# Side-chain substitutions in a minibinder against a carrier domain-containing protein

The target, a carrier domain-containing protein, has the sequence: MTPQKLITDYIADVWMDGDAEGLGPQTPIAELNIIDSAGVFDLVHFLQTEFRITVPLHEVSLENFRSVSAIAALVARLRNDDPRKDGPRKNLPRKDDLPKPDLPQDEGGSAA

The starting design, a minibinder of 68 residues, has the sequence: RPPRVTPDEIFERFDRFVDRVPEEEYEEAREVAYNFLREFLRFRGIDDPEEIRLLYARIDAIIEAKRQ

Backbone model:
Amino acid sequence: MTPQKLITDYIADVWMDGDAEGLGPQTPIAELNIIDSAGVFDLVHFLQTEFRITVPLHEVSLENFRSVSAIAALVARLRNDDPRKDGPRKNLPRKDDLPKPDLPQDEGGSAA
Amino acid sequence: RPPRVTPDEIFERFDRFVDRVPEEEYEEAREVAYNFLREFLRFRGIDDPEEIRLLYARIDAIIEAKRQ
């Protein structure tokens, strides 16, 4: 599944009631306030987790987050520069055909 | 149109995000929040200078509370 598809589905699911058909790659999501000042931080967390990247805060900008295609381009650039690119993917299934708990059993053990 | 996000939700989500940010990055986090808050203000049509000042000040207060 492409990064663009994954990002589209996430944004649609979280902010558009699952209506991915209403969300194109060029839709100006920041200008239309589809993602807002609260949602951008959740989106950054999703990108870091899903693509195993670190998004530096200086990259979190209206320019880079203006559309799904802009976010996908940011992700692609950060994957090339991230020392963890192509990191350990053996513990993460690539499809939704597995049970959810494939992650470490560290429920409630993490401290903030 | 019904608002999907209230101002309190913005600050609650920012608060949770800053919990995951190292202190050395707090100023960058503040700038990100300011930039996206400005788009929220524009989208909602909030142009009262006092209201705007208070909303920005709430971001500052969250950062300050984390330094405690």

The site is a largely helical surface on which target residues A38, V40, F41, L57, V60 and L62 offer nonpolar side chains, alongside the polar S37 and the acidic D36 and D42. The starting binder meets it with I10, R13, F14 and F17 from helix 1, with E28, V32, F36, E39 and F43 from helix 2, and with V5 from a loop. All structures and outcomes described here are computed predictions, and none has been tested experimentally.

## 1. F14V

Substituting valine for F14, in binder helix 1, is expected to reduce affinity relative to the starting design. The phenylalanine rests against target F41, whereas the valine candidate cannot be placed reliably on the target. Loss of contact between the aromatic rings is a plausible cause, at least with the rest of the starting sequence unchanged.

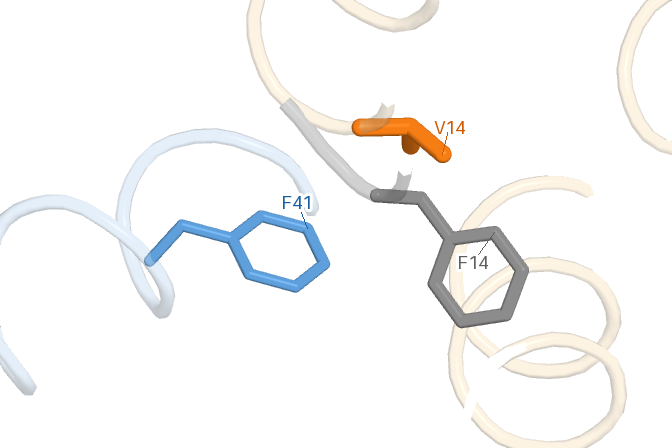
F14V beside target F41, with the old side chain in gray, the new one in orange and the target in blue. These views use one predicted model apiece and draw its polar contacts as dashes; the description keeps to bonds found in a majority of the models.

## 2. F36L, F40H and F43E

Together, F36L, F40H and F43E in helix 2 lower the predicted affinity. In the starting design, binder F36 lies against target D36, S37, V40, S61 and L62, binder F40 grazes target N33, and binder F43 meets target L32 and N33. Replacing all three phenylalanines leaves no dependable binding arrangement, and the loss cannot be assigned to any one substitution.

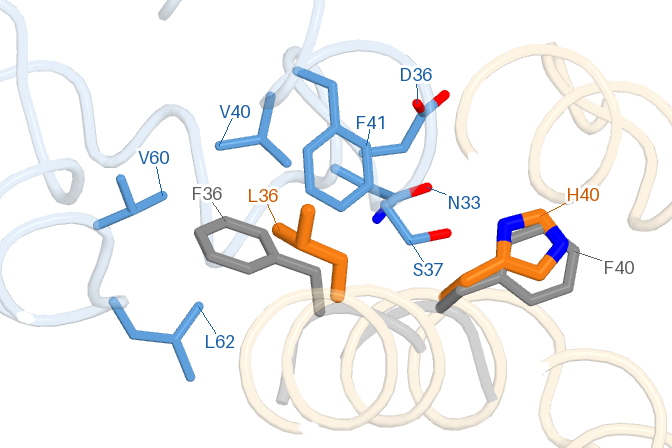
F36L and F40H laid onto the earlier design's pose, with target residues including N33, S37, V40 and L62.

## 3. F36L

On its own, F36L is expected to leave affinity about the same. The leucine retains contact with target S37, V40, S61 and L62 and exchanges D36 for F41, while binder E28 gains a hydrogen bond to the backbone of target H58. An aromatic ring thus seems dispensable here, but the substitution is not kept.

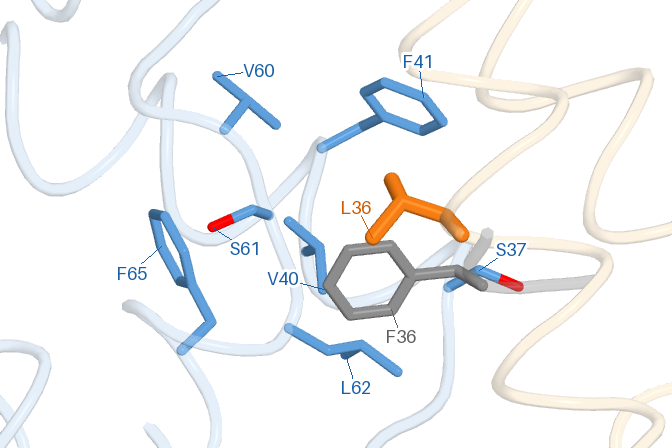
F36L among target S37, V40, F41, V60, S61, L62 and F65.

## 4. R20K

The helix 1 substitution R20K makes little difference to predicted affinity. Arginine only brushes target F41 and H45, and lysine only H45. A neutral result is reasonable for a peripheral residue that keeps its positive charge.

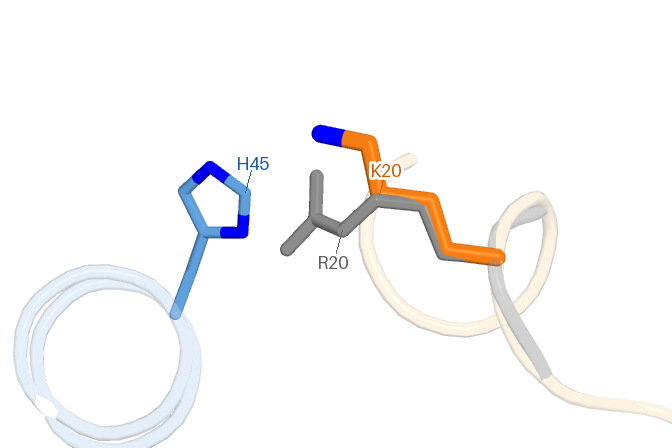
R20K near target H45, with the old binder laid onto the new pose.

## 5. E28Q, F36W and L37S

A candidate combining E28Q, F36W and L37S in helix 2 is expected to bind about as well as the starting design. Binder Q28 still meets target L57, and binder position 37 remains marginal. The larger tryptophan extends to target A30, I35 and F65 and forms a hydrogen bond with the backbone of target V60. These added contacts bring no net gain, although the substitutions could be offsetting one another.

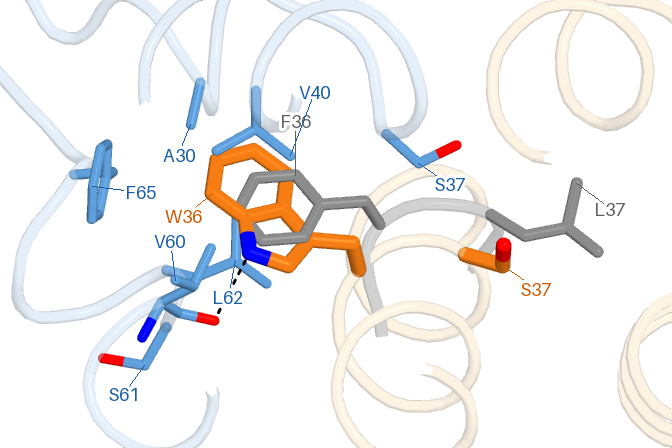
F36W and L37S with target residues including A30, S37, V60 and F65.

## 6. N35F

Predicted affinity falls with N35F in helix 2. The asparagine makes only glancing contact with target L62, and the phenylalanine candidate has no well-defined placement. A nearby target leucine is apparently not enough to make a ring useful here, and the contacts do not explain the loss.

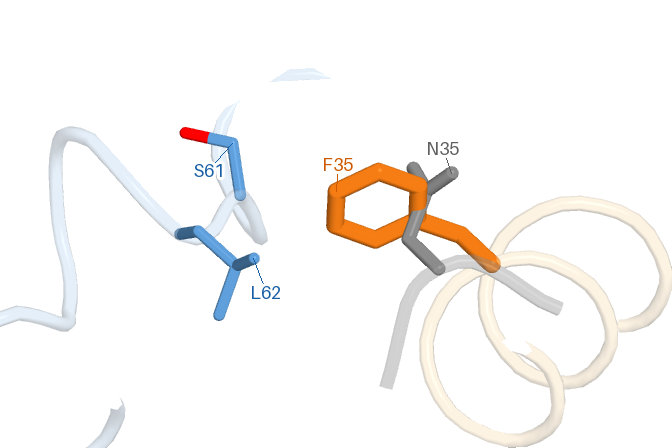
N35F beside target S61 and L62.

## 7. A33E

No appreciable change in affinity is expected from A33E, also in helix 2. Where alanine scarcely reaches target F41, glutamate lies against it and forms a hydrogen bond with target S37. Binder F43, however, loses target L32 and N33. That loss, or the cost of partly burying a charge, may cancel the benefit.

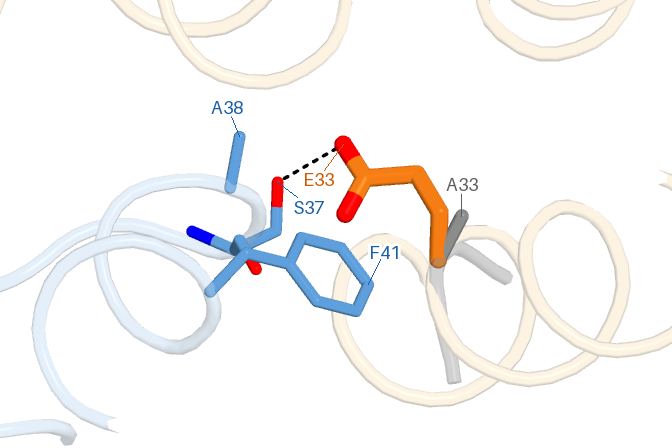
A33E with target S37, A38 and F41.

## 8. I10A, F36Q and F43Y

The combination of I10A, F36Q and F43Y is expected to reduce affinity. It shortens the helix 1 side chain that meets target S37 and A38, puts a polar amide at the position facing target V40 and L62, and adds a hydroxyl to the ring beside target L32. No reliable complex emerges. Lost nonpolar packing is a likely reason, though the individual effects cannot be separated.

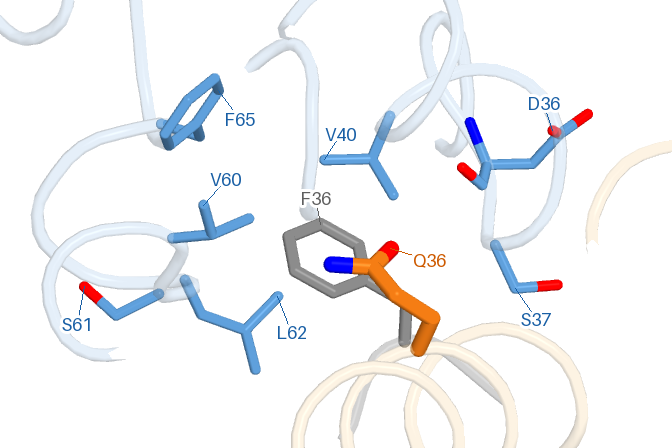
F36Q laid onto the earlier design's pose, with target residues including S37, V40 and L62.

## 9. V5I, I10F and R13Q

With V5I, I10F and R13Q, predicted affinity is essentially unchanged. Binder I5 keeps the loop's contact with target D36, and F10 in helix 1 meets target A38 and F41 in place of S37 and A38. Binder Q13 still touches target A38 but lacks the arginine's salt bridge to target D42. New aromatic packing may balance the lost charge pair. The starting design remains the best design so far.

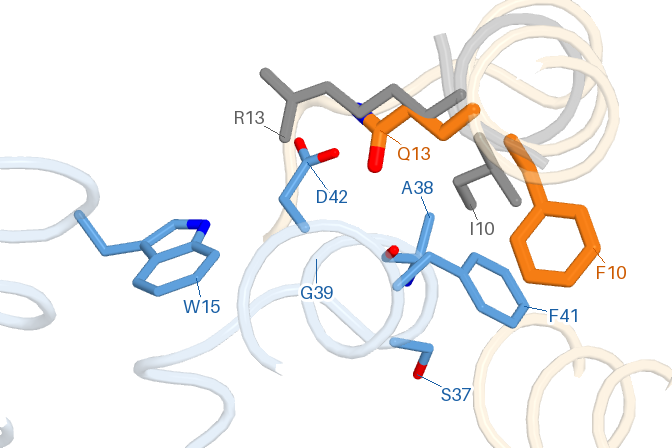
R13Q and I10F with target residues including A38, F41 and D42.

## 10. F14V, F36L and F43E

Made together, F14V, F36L and F43E are expected to enhance affinity, and this candidate becomes the best design so far. The binder shifts on the target, with its V14 maintaining contact with target F41. Binder L36 sits against target S37, V40 and F41, and its backbone forms a hydrogen bond with that serine. Position 43 leaves target L32 and N33, and the glutamate forms hydrogen bonds with the side chain and backbone of target S37, despite the like charge of target D36 close by.

F14V is unfavorable alone, F36L is neutral alone, and the F36L and F43E pair fares poorly alongside F40H. The gain therefore appears to depend on the combination, perhaps because the smaller side chains permit a seating in which polar groups can engage target S37.

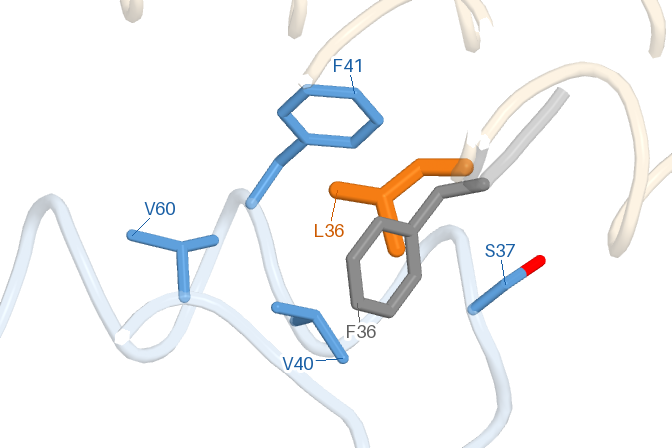
F36L with target S37, V40, F41 and V60, the old binder laid onto the new pose.

## 11. R1S

At the binder's N-terminus, R1S raises predicted affinity further and is carried forward. The arginine has no persistent partner on the target, while the serine lightly touches target D17. So faint a contact does not readily explain the gain.

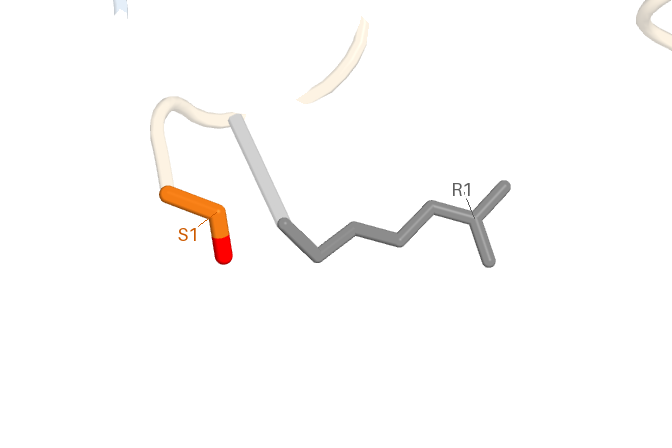
R1S, with no target residue close enough to be drawn.

## 12. A29M

A29M in helix 2 is expected to reduce affinity sharply. The alanine lies just within reach of target L57, and with methionine the binder loses its defined placement. There may be too little room here for a long side chain.

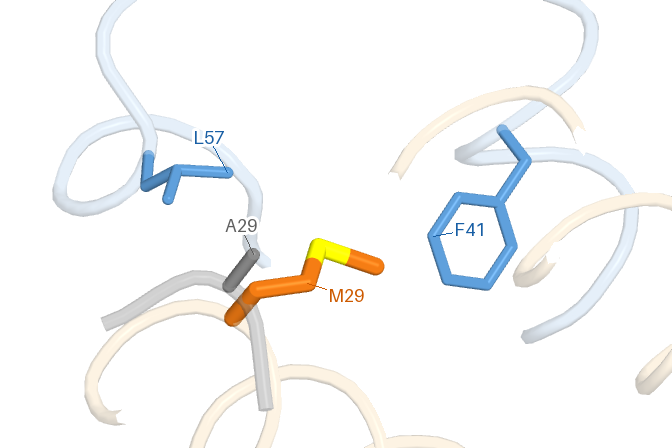
A29M beside target F41 and L57.

## 13. R13F

A large drop in predicted affinity follows R13F in helix 1. The arginine lies along target A38, F41 and D42 and forms a salt bridge with D42, whereas the phenylalanine candidate gives no trustworthy arrangement. Because candidate 9 tolerates glutamine here in a different background, the bulk and rigidity of the ring may matter as well as the missing charge.

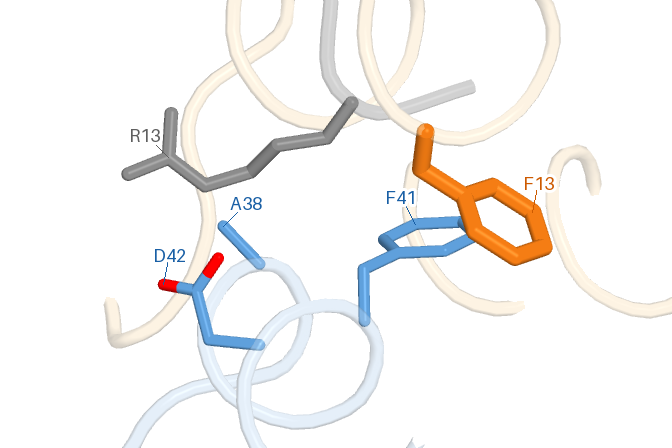
R13F laid onto the earlier design's pose, with target A38, F41 and D42.

## 14. R20M

R20M is expected to have little effect on affinity and is not retained. The binder shifts, but methionine only skims target V44, H45 and Q48, much as arginine skims H45. As with lysine, the result suggests that this edge of helix 1 contributes little.

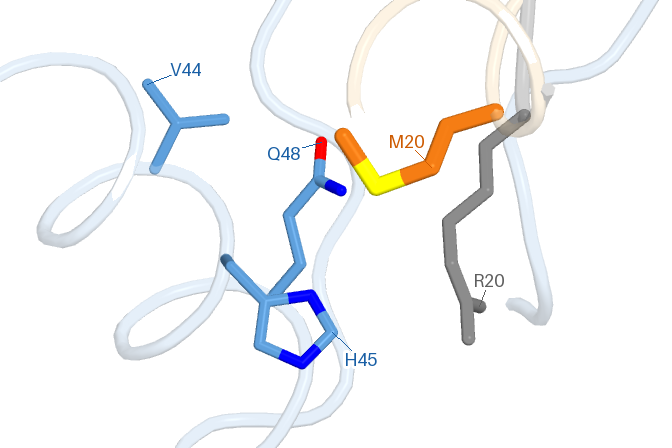
R20M with target V44, H45 and Q48, the old binder laid onto the new pose.

## 15. E25R

The charge reversal E25R in helix 2 is expected to enhance affinity and joins the best design so far. Both side chains rest against target L57, so the contacts alone do not account for the difference. One possibility is that a positive charge better suits a target rich in acidic residues.

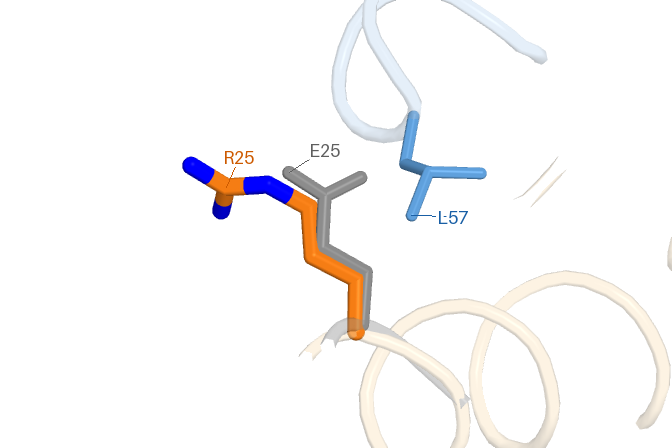
E25R beside target L57, with the old binder laid onto the new pose.

## 16. V14W

Predicted affinity falls steeply with V14W in helix 1. Valine fits against target F41, but the tryptophan candidate cannot be positioned with confidence. Since phenylalanine is preferred to valine in the starting design, the likely problem is that tryptophan is too large for the shifted interface, rather than that rings are always unsuitable here.

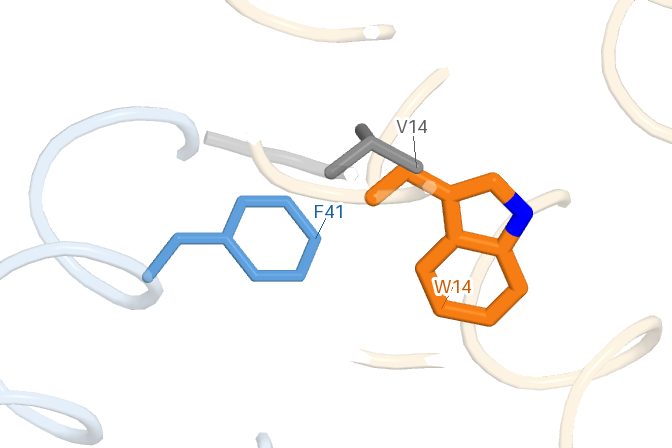
V14W beside target F41.

## 17. I10F

Introduced alone, I10F in helix 1 is expected to enhance affinity and is kept. Like isoleucine, phenylalanine contacts target A38 and F41, and its broader face may cover them better. The binder shifts again, and the gain comes even though binder R16 loses a salt bridge to target D42. In candidate 9, the accompanying substitutions or the earlier pose may mask any such benefit.

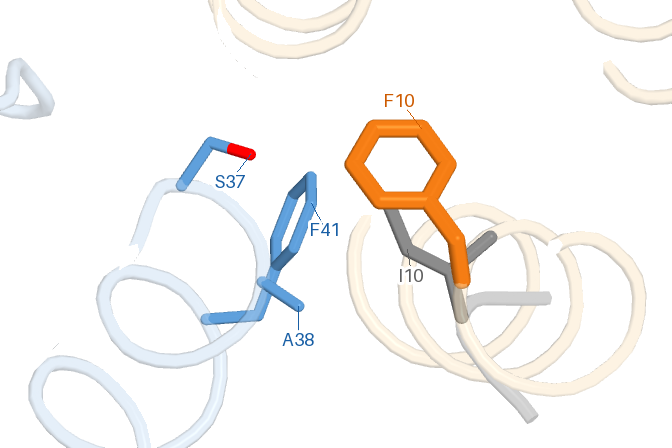
I10F with target S37, A38 and F41.

## The best design and the preferences of the target

Candidate 17 is the best design overall, with predicted affinity far above that of the starting design. It carries R1S, I10F, F14V, E25R, F36L and F43E.

Its sequence is: SPPRVTPDEFFERVDRFVDRVPEERYEEAREVAYNLLREFLRERGIDDPEEIRLLYARIDAIIEAKRQ

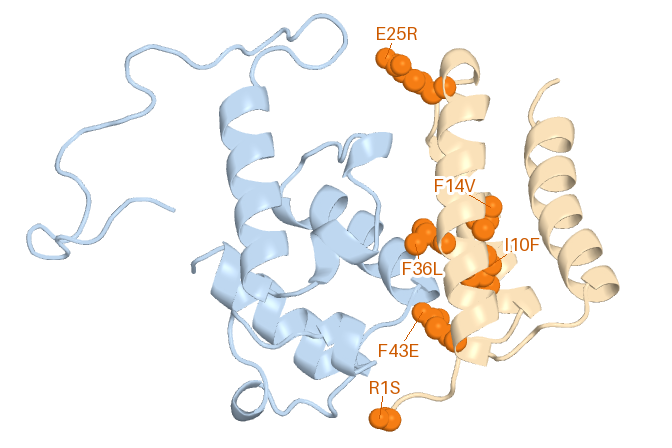
The final complex, with the target in pale blue, the binder in pale orange and the side chains that differ from the start as orange spheres.

The predictions favor a binder that surrounds target F41 with nonpolar side chains of suitable size: aromatic rings at positions 10 and 17, a compact valine at 14 and leucine at 36. Binder F17, V21, R25, E28, A29 and V32 together cover target L57, with arginine preferred to glutamate at 25.

Polar contacts complete the modelled interface. Target S37 forms hydrogen bonds with binder E43 and the backbones of binder L36 and F40, while binder R13 and R44 pair with target D42 and D36, respectively. Serine is preferred to arginine at binder position 1, whose backbone forms a hydrogen bond with target D17.

The predictions disfavor methionine at 29, tryptophan at 14 and phenylalanine at 13, as well as phenylalanine at 35 in the starting background, and they are indifferent to the changes tried at 20. They favor taking binder V14, L36 and E43 as a set, since the value of a side chain on this surface appears to depend on how the whole binder sits.